The target is a PepSY domain-containing protein from Sphingomonadaceae.

Target sequence: MRNLLVALTALATVAGPALGHPRHDEMPQGAERKPMAETAKDAVIKLVTQAKLPSSWSKAKAIQTEARMIGGTQSWVVTFDNPAIKSAATRKLYVVLTKSGEFVSAAHTAPK

Starting antibody Fv, with heavy (HC) and light (LC) chains each numbered sequentially: VH: EVQLVESGGGLVQPGGSLRLSCAASGFTFSDSSMTWVRQAPGKGLEWVSYITWFENDTYYADSVKGRFTISRDNSKNTLYLQMNSLRAEDTAVYYCARTDYYYLSAPLDVWGQGTLVTVSS VL: DIQMTQSPSSLSASVGDRVTITCQASQDINKDLNWYQQKPGKAPKLLIYDAKTLHTGVPSRFSGSGSGTDFTFTISSLQPEDIATYYCQQDWNPPFTFGQGTKVEIK

Computed backbone of the complex, before any changes:
């Protein structure tokens, strides 16, 4: 409820620098950009280690990955479902990434 | 109305023990992570202890580790702080505060009024 | 542990002035910084979380900015009711430490 608006306004704080349109020959050697679902999963695991999510989220799987316009900015929204969670209010997690895959926010309610 | 009400403060001698309670109302207590924050007279805020709404994981400031124990009883909507081996420097107003479950950070969005603990000979 | 350093320790300003308080973290905390207001004799009150997001009901004259290690809290036009001590707090990793506070007075 109140937290829904909070999660959405956190998205605006990441309208800052993204990697834009780097030429692929200028990207770091030996590393390829992770799929958006895997990048979002790494963020979920980080939240567990930061004492912000239950440890069962380490096993949660992405059930949807979609591109969305949020606050006029193209973003990725990766949705996780955690069947170990009984409460419908906290069973889903929505991770927002920039177009280039940088973490923006996470919330239990869908971004608007 | 969302409320937190602390109780159990008082005067205690060094080396003594005290248990603080924080009664919660107006929200689903089991969905909130809870924090104890203290403030010595004339001083700033000091984070003391934190218990998650999930798994009841507990965390403590170094200054209180091994002496203080945070716990909760979700059936009674109550948070506790057991304080043992009290020292003069533990003298403070103790606040309980909550983080709503929708935050994926830990802002303290509701605070109690505080209860005074005085540790003095 | 992450140390939070606020500046200044105190300040005096006139009604209508812009007031700026800074907070520096001893390591990168991304955007995980909160601002609280505490009036004399009262419990603290959340103003801003996630560095920039106003908590519900907080007047728009309050704002926050920054990321990483350097954060700024601003009151765009100081009002008499803004006399208080202001605290930053990181919530990146436990322990979720506070800055030492900044006392704001009207001159």
């Amino acid at each position: 409820m109140r937290n829904l608006l909070v999660a959405l306004t956190a998205l605006a704080t990441v309208a800052g620098p993204a990697l834009g349109h780097p030429r692929h020959d200028e990207m770091p050697q030996g590393a390829e950009r992770k799929p958006m679902a895997e990048t979002a999963k790494d963020a979920v695991i980080k939240l567990v280690t930061q004492a912000k999510l239950p440890s069962s989220w380490s096993k949660a799987k992405a059930i949807q990955t979609e591109a969305r316009m949020i606050g006029g900015t193209q973003s990725w929204v990766v949705t996780f479902d955690n069947p170990a969670i009984k409460s419908a209010a906290t069973r889903k997690l929505y991770v927002v990434l920039t177009k280039s895959g940088e973490f923006v926010s996470a919330a239990h309610t869908a971004p608007k | 109305e969302v409320q937190l009400v602390e109780s159990g403060g008082g005067l205690v001698q060094p080396g003594g023990s005290l248990r603080l309670s924080c009664a919660a109302s107006g929200f689903t207590f089991s969905d909130s992570s809870m924090t104890w924050v203290r403030q010595a007279p004339g001083k700033g805020l000091e984070w003391v202890s934190y218990i998650t709404w999930f798994e009841n994981d507990t965390y403590y400031a170094d200054s209180v580790k091994g002496r203080f124990t945070i716990s909760r009883d979700n059936s009674k909507n109550t948070l506790y702080l057991q304080m043992n081996s009290l020292r003069a420097e533990d003298t403070a107003v103790y606040y309980c505060a909550r983080t709503d479950y929708y935050y994926l950070s830990a802002p303290l969005d509701v605070w109690g009024q505080g209860t005074l603990v005085t540790v003095s000979s | 542990d992450i140390q939070m350093t606020q500046s200044p320790s105190s300040l005096s300003a006139s009604v209508g002035d812009r007031v700026t308080i800074t907070c520096q973290a001893s390591q990168d905390i991304n955007k995980d910084l909160n601002w609280y207001q505490q009036k004399p004799g009262k419990a603290p009150k959340l103003l801003i979380y996630d560095a920039k997001t106003l908590h519900t009901g907080v007047p728009s004259r309050f704002s926050g900015s920054g990321s990483g290690t350097d954060f700024t809290f601003t009151i765009s036009s100081l009002q008499p009711e803004d006399i208080a001590t202001y605290y930053c707090q990181q919530d990146w990793n436990p322990p979720f430490t506070f800055g030492q506070g900044t006392k704001v007075e009207i001159k």

Every structure and binding outcome here is computed rather than measured.

## Trial 1

Problem: What does LC p.Thr56Ile + p.Asn93Tyr do to binding?

Solution: It leaves predicted binding about unchanged. LC Tyr93 rests against target Thr49 and Gln50, where asparagine only grazed Gln50, while LC Ile56 loses a faint touch on target Arg2. The starting design remains the running best.

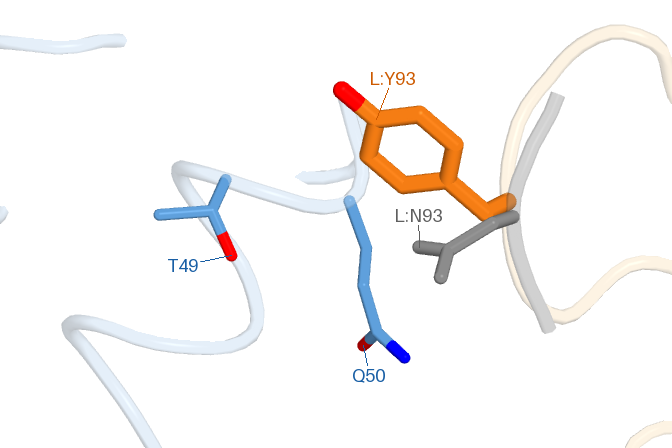
LC p.Asn93Tyr beside target Thr49 and Gln50, with the old side chain gray, the new orange and target residues blue. Here and below, any dashes link polar atoms that lie close in one sampled model; a bond that most other predictions lack is treated as absent in the text.

## Trial 2

Problem: Does HC p.Asp57Asn help or hurt?

Solution: It is predicted to help, and joins the running best. The swap removes a negative charge from CDR-H2, but neither residue steadily touches the target, so contacts do not explain the gain.

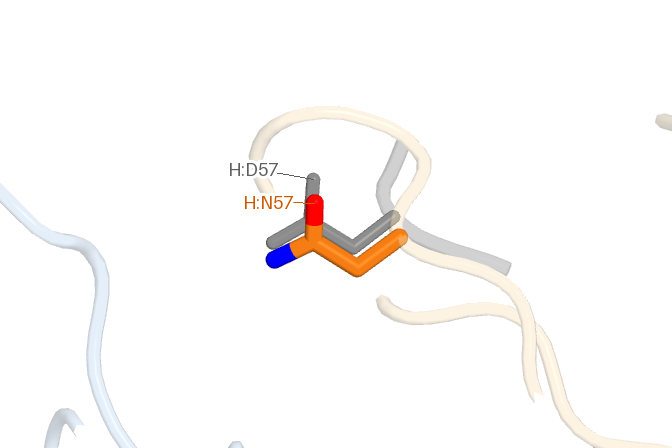
HC p.Asp57Asn, with no target residue close enough to draw.

## Trial 3

Problem: In what direction, if any, would LC p.Asn93Thr + p.Pro94Met move binding?

Solution: Predicted binding stays roughly put. LC Thr93 loses a slight contact with target Gln50, and LC Met94, like proline, only skims Gln50 and Ala51. The pose shifts, adding polar contacts elsewhere, but neither swap is kept.

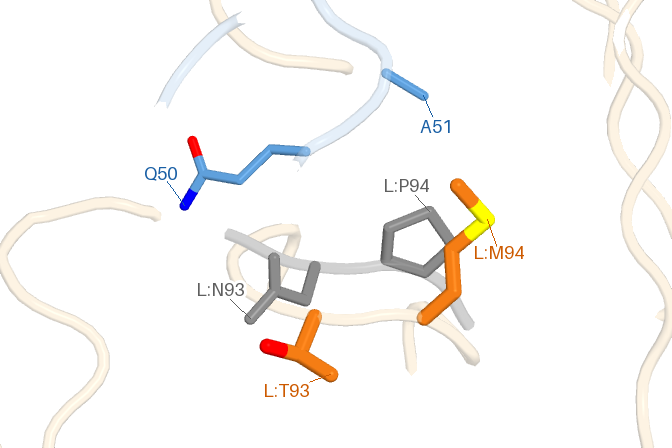
LC p.Asn93Thr + p.Pro94Met near target Gln50 and Ala51.

## Trial 4

Problem: Is the binder worse after HC p.Trp53Val than the running best?

Solution: Yes, it is predicted to bind far worse, so tryptophan stays. Its ring lies against target Pro54, whereas the variant cannot be placed reliably. Valine probably lacks the broad aromatic face that suits a proline ring.

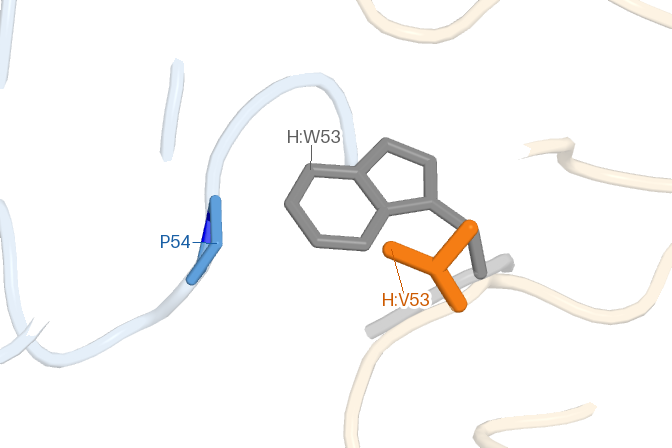
HC p.Trp53Val laid onto the earlier pose, beside target Pro54.

## Trial 5

Problem: Could you say whether HC p.Thr52Ser + LC p.Asp32Glu is likely to hurt the interaction?

Solution: Yes, the prediction is that it hurts, and both swaps are dropped. HC Ser52 loses threonine's light touch on target Ala51, while LC Glu32 keeps the salt bridge to target Lys52. These small differences do not clearly explain the decline.

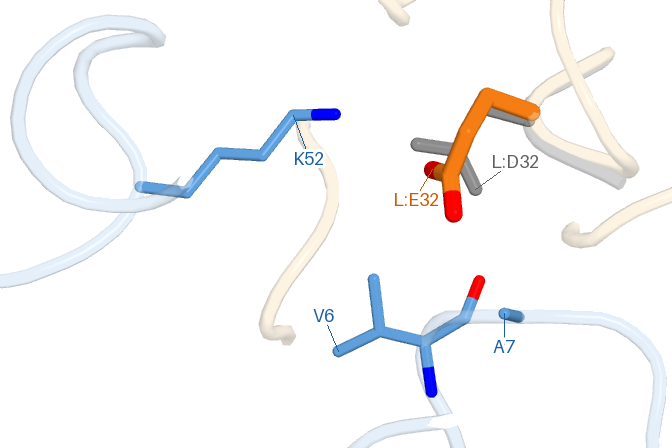
LC p.Asp32Glu with target Val6, Ala7 and Lys52, the old binder laid onto the new pose.

## Trial 6

Problem: What does HC p.Glu55Gly + p.Tyr59Ser + p.Ser105Gly do to binding?

Solution: It greatly impairs predicted binding and is discarded. In the running best, HC Glu55 hydrogen-bonds to target Ser55, HC Tyr59 leans on target Ala51, and HC Ser105 has no stable contact. The variant's pose is uncertain; stripping two contacting side chains is a plausible cause.

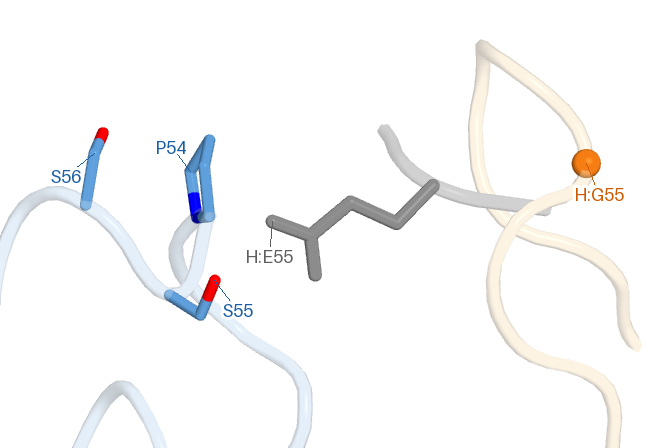
HC p.Glu55Gly laid onto the earlier pose, near target Pro54, Ser55 and Ser56.

## Trial 7

Problem: Does HC p.Tyr101Met help or hurt?

Solution: Neither, by prediction, so the running best stands. Tyrosine sits against target Thr90, which methionine only brushes in a shifted pose. This ring appears dispensable.

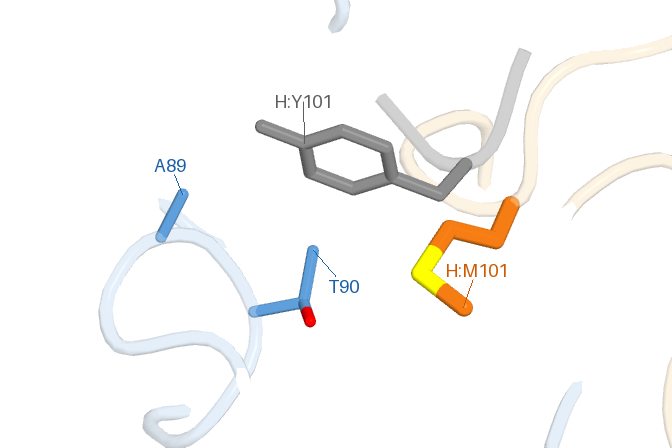
HC p.Tyr101Met near target Ala89 and Thr90.

## Trial 8

Problem: Which way, if any, would HC p.Tyr101Pro + p.Tyr102Gly move binding?

Solution: Predicted binding hardly moves, and neither swap is kept. The tyrosines' contacts with target Thr90 and, faintly, Thr109 give way to glancing ones with Arg2, His108 and Leu5 as the pose shifts. Neither ring seems essential.

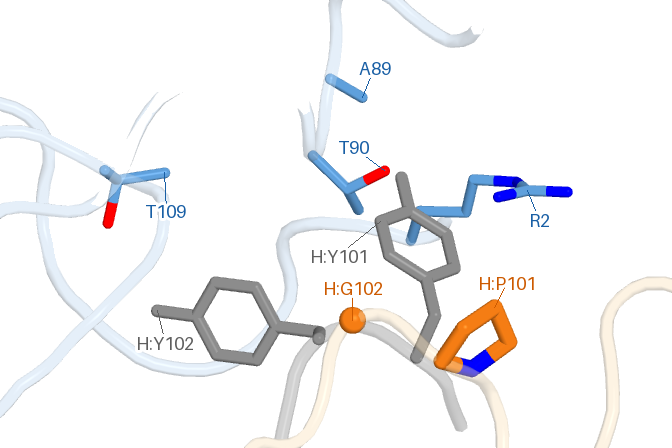
HC p.Tyr101Pro + p.Tyr102Gly with target Arg2, Ala89, Thr90 and Thr109.

## Trial 9

Problem: Is the binder worse after HC p.Glu55Thr + p.Leu104His than the running best?

Solution: Yes, predicted binding is far worse, and both are rejected. HC Leu104 nestles among target Leu53, Leu93, Ala106, Ala107 and His108, a largely nonpolar patch that probably suits histidine poorly. HC Glu55, which bonds to target Ser55, is replaced too, so blame cannot be assigned. No dependable pose emerges.

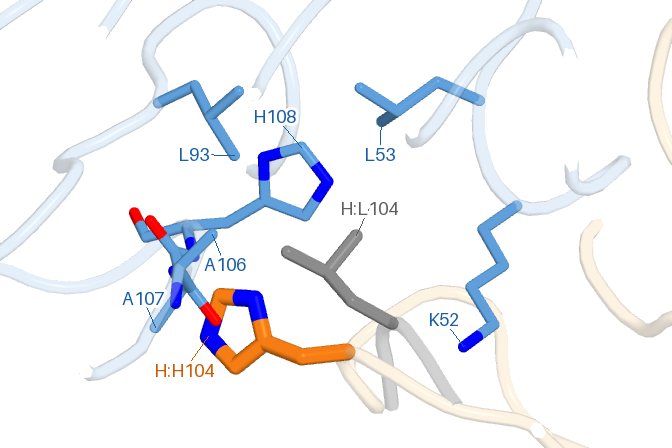
HC p.Leu104His laid onto the earlier pose, with target Leu53, Leu93 and Ala106 among its neighbors.

## Trial 10

Problem: Could you say whether HC p.Tyr50Arg + LC p.Asp32Glu + p.Asp91Ser is likely to hurt?

Solution: Yes, it is predicted to hurt, and none is kept. Beforehand, HC Tyr50 grazes target Ala51, while LC Asp32 and Asp91 hold target Lys52 by a salt bridge and a backbone hydrogen bond. The new pose is unreliable, but losing an acid and adding a base may make the lysine less welcome.

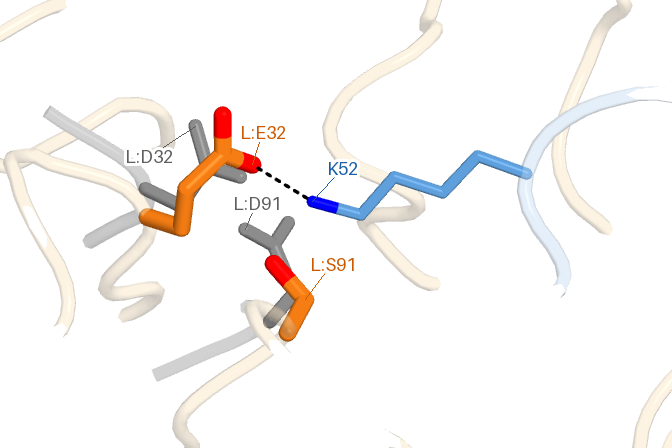
LC p.Asp32Glu + p.Asp91Ser around target Lys52.

## Trial 11

Problem: What does HC p.Trp53Tyr + LC p.Trp92Tyr + p.Phe96Arg do to binding?

Solution: It enhances predicted binding, and all three enter the running best. LC Tyr92 hydrogen-bonds to target Lys46 and packs against Lys46 and Gln50, where tryptophan made a backbone bond to Gln50. LC Arg96 donates a hydrogen bond to Gln50's backbone, which phenylalanine's side chain cannot do. HC Tyr53 trades target Pro54 for a light touch on Thr90, and in the shifted pose LC Asp91 gains a salt bridge to target Lys52. The new polar contacts may explain the gain, though no swap is isolated.

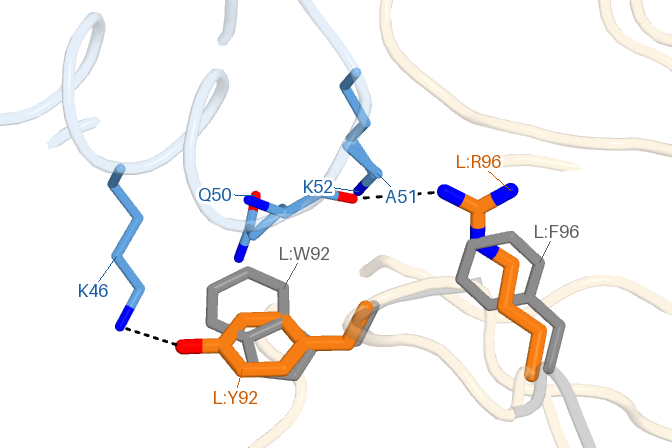
LC p.Trp92Tyr + p.Phe96Arg with target Lys46, Gln50, Ala51 and Lys52.

## Trial 12

Problem: Does HC p.Tyr101Ser + p.Tyr103Thr help or hurt?

Solution: It helps in the prediction, and both carry forward. HC Ser101 gives up packing on target Ala89 and Thr90 and just reaches His108; HC Thr103 skims target Ala106 and Ala107, where tyrosine had no lasting contact. A slimmer CDR-H3 may let the binder reseat: HC Asp31 now hydrogen-bonds to target Ser87 and meets Thr90, although HC Phe54 leaves target Lys52 and Leu53.

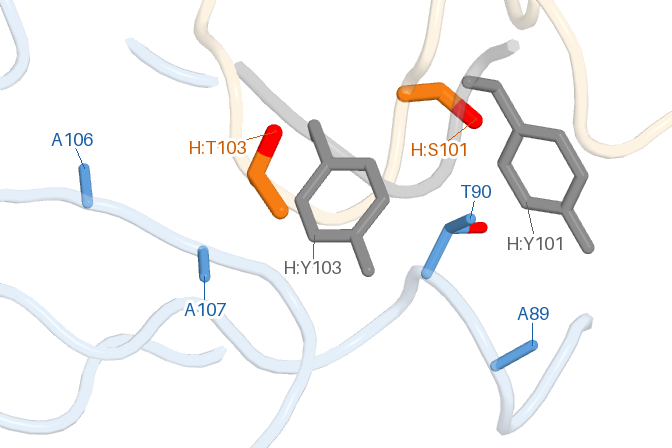
HC p.Tyr101Ser + p.Tyr103Thr with target Ala89, Thr90, Ala106 and Ala107.

## Trial 13

Problem: Which way, if any, would HC p.Tyr102Gly + LC p.Tyr92Asp + p.Arg96Tyr move binding?

Solution: Downward, by prediction, so the running best stays. HC Gly102 loses a backbone hydrogen bond with target His108. LC Asp92 bonds to target Gln50 but no longer to Lys46, and LC Tyr96 bonds only to Gln50's backbone, where arginine also reached Ala51's. Any of these losses could contribute.

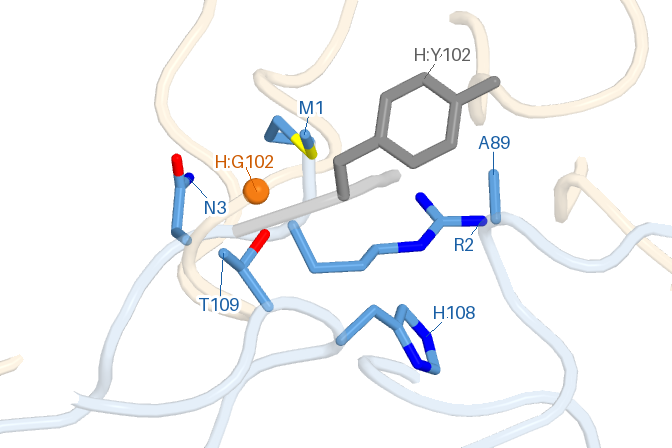
HC p.Tyr102Gly with target residues including Ala89, His108 and Thr109.

## Trial 14

Problem: Is the binder worse after HC p.Tyr102Gly + p.Pro107Ala than the running best?

Solution: No, it is predicted to bind better, and both are kept. HC Gly102 exchanges the backbone bond with target His108 for slight touches on Ala107, His108 and Thr109; HC residue 107 has no steady contact either way. Contacts do not explain the gain, but glycine's acceptability here suggests that the LC swaps caused the decline in trial 13.

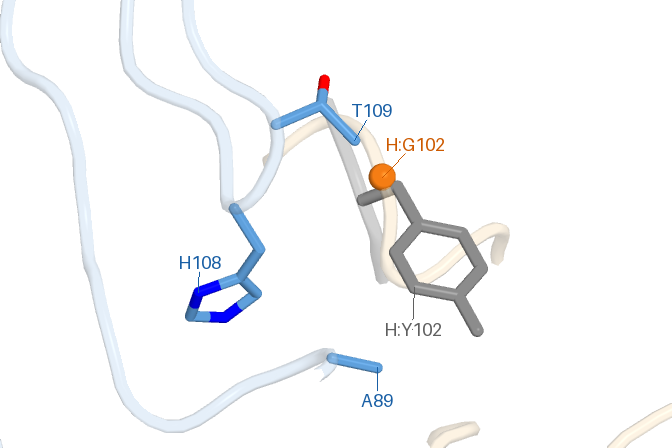
HC p.Tyr102Gly near target Ala89, His108 and Thr109.

## Trial 15

Problem: Could you say whether HC p.Tyr53Arg + p.Glu55Gln is likely to hurt?

Solution: Yes, it is predicted to hurt badly, and both are dropped. By now HC Tyr53 packs against target Pro54, Thr90 and His108 and hydrogen-bonds to Trp57 and His108; arginine manages only glancing contacts. HC Glu55 hydrogen-bonds to target Ser55 and Ser56, whereas glutamine, a weaker acceptor, merely grazes Ser55. HC Asp31 also loses target Ser87 and Thr90.

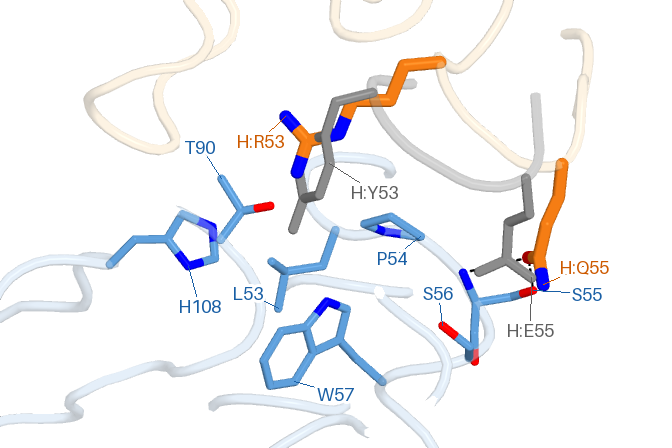
HC p.Tyr53Arg + p.Glu55Gln with target residues including Pro54, Ser55, Ser56, Trp57 and His108.

## Trial 16

Problem: What does HC p.Tyr53Ser do to binding?

Solution: It severely impairs predicted binding, so tyrosine stays. Serine only brushes target Pro54, losing Trp57, Thr90 and His108, while HC Thr52 lets go of Pro54 and HC Asn57 of target Ser55. A hydroxyl alone seems insufficient without a ring to fill the space and position it.

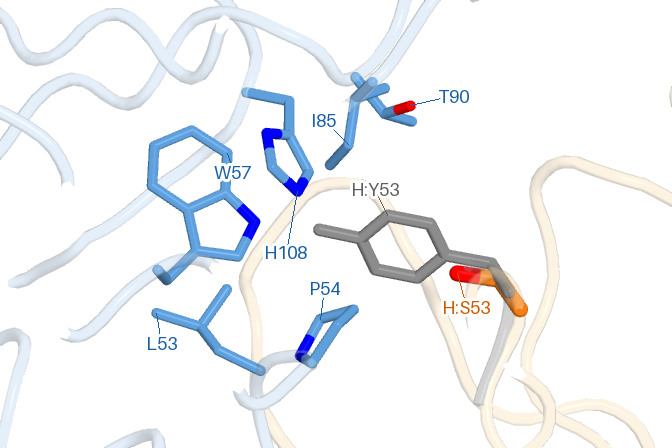
HC p.Tyr53Ser with target residues including Pro54, Trp57, Thr90 and His108.

## What the target wants

The overall best comes from trial 14, with a confidently modelled interface and far better predicted binding than the start. It carries HC p.Trp53Tyr + p.Asp57Asn + p.Tyr101Ser + p.Tyr102Gly + p.Tyr103Thr + p.Pro107Ala and LC p.Trp92Tyr + p.Phe96Arg.

Its sequence: VH: EVQLVESGGGLVQPGGSLRLSCAASGFTFSDSSMTWVRQAPGKGLEWVSYITYFENNTYYADSVKGRFTISRDNSKNTLYLQMNSLRAEDTAVYYCARTDSGTLSAALDVWGQGTLVTVSS VL: DIQMTQSPSSLSASVGDRVTITCQASQDINKDLNWYQQKPGKAPKLLIYDAKTLHTGVPSRFSGSGSGTDFTFTISSLQPEDIATYYCQQDYNPPRTFGQGTKVEIK

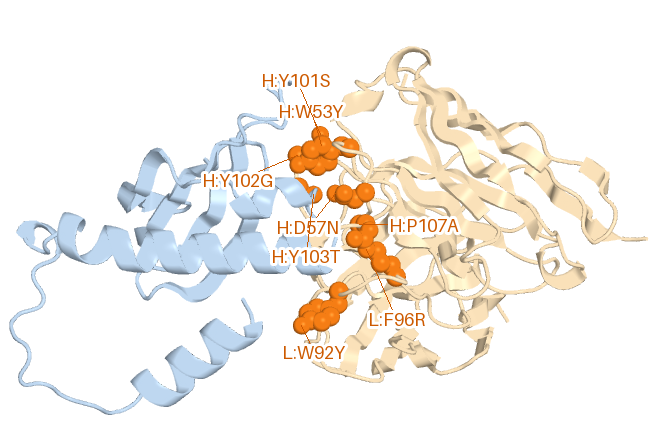
The whole final complex, target pale blue and binder pale orange, with side chains that differ from the start as orange spheres.

The predictions most clearly favor an aromatic ring at HC 53, beside target Pro54. They favor hydrogen-bonding partners for target Ser55 and Ser56, supplied by HC Glu55 and Asn57. Evidence from combined swaps also supports nonpolar HC Leu104 against target Leu53, Leu93 and Ala106; acidic LC Asp32 and Asp91 around target Lys52; LC Tyr92 beside target Lys46; and LC Arg96 donating to the backbone of target Gln50 and Ala51. Small residues suit HC 101 to 103.

The predictions disfavor small side chains at HC 53 and, less certainly, arginine there, replacement of HC Glu55, a polar residue at HC 104, and disturbance of the acids around target Lys52.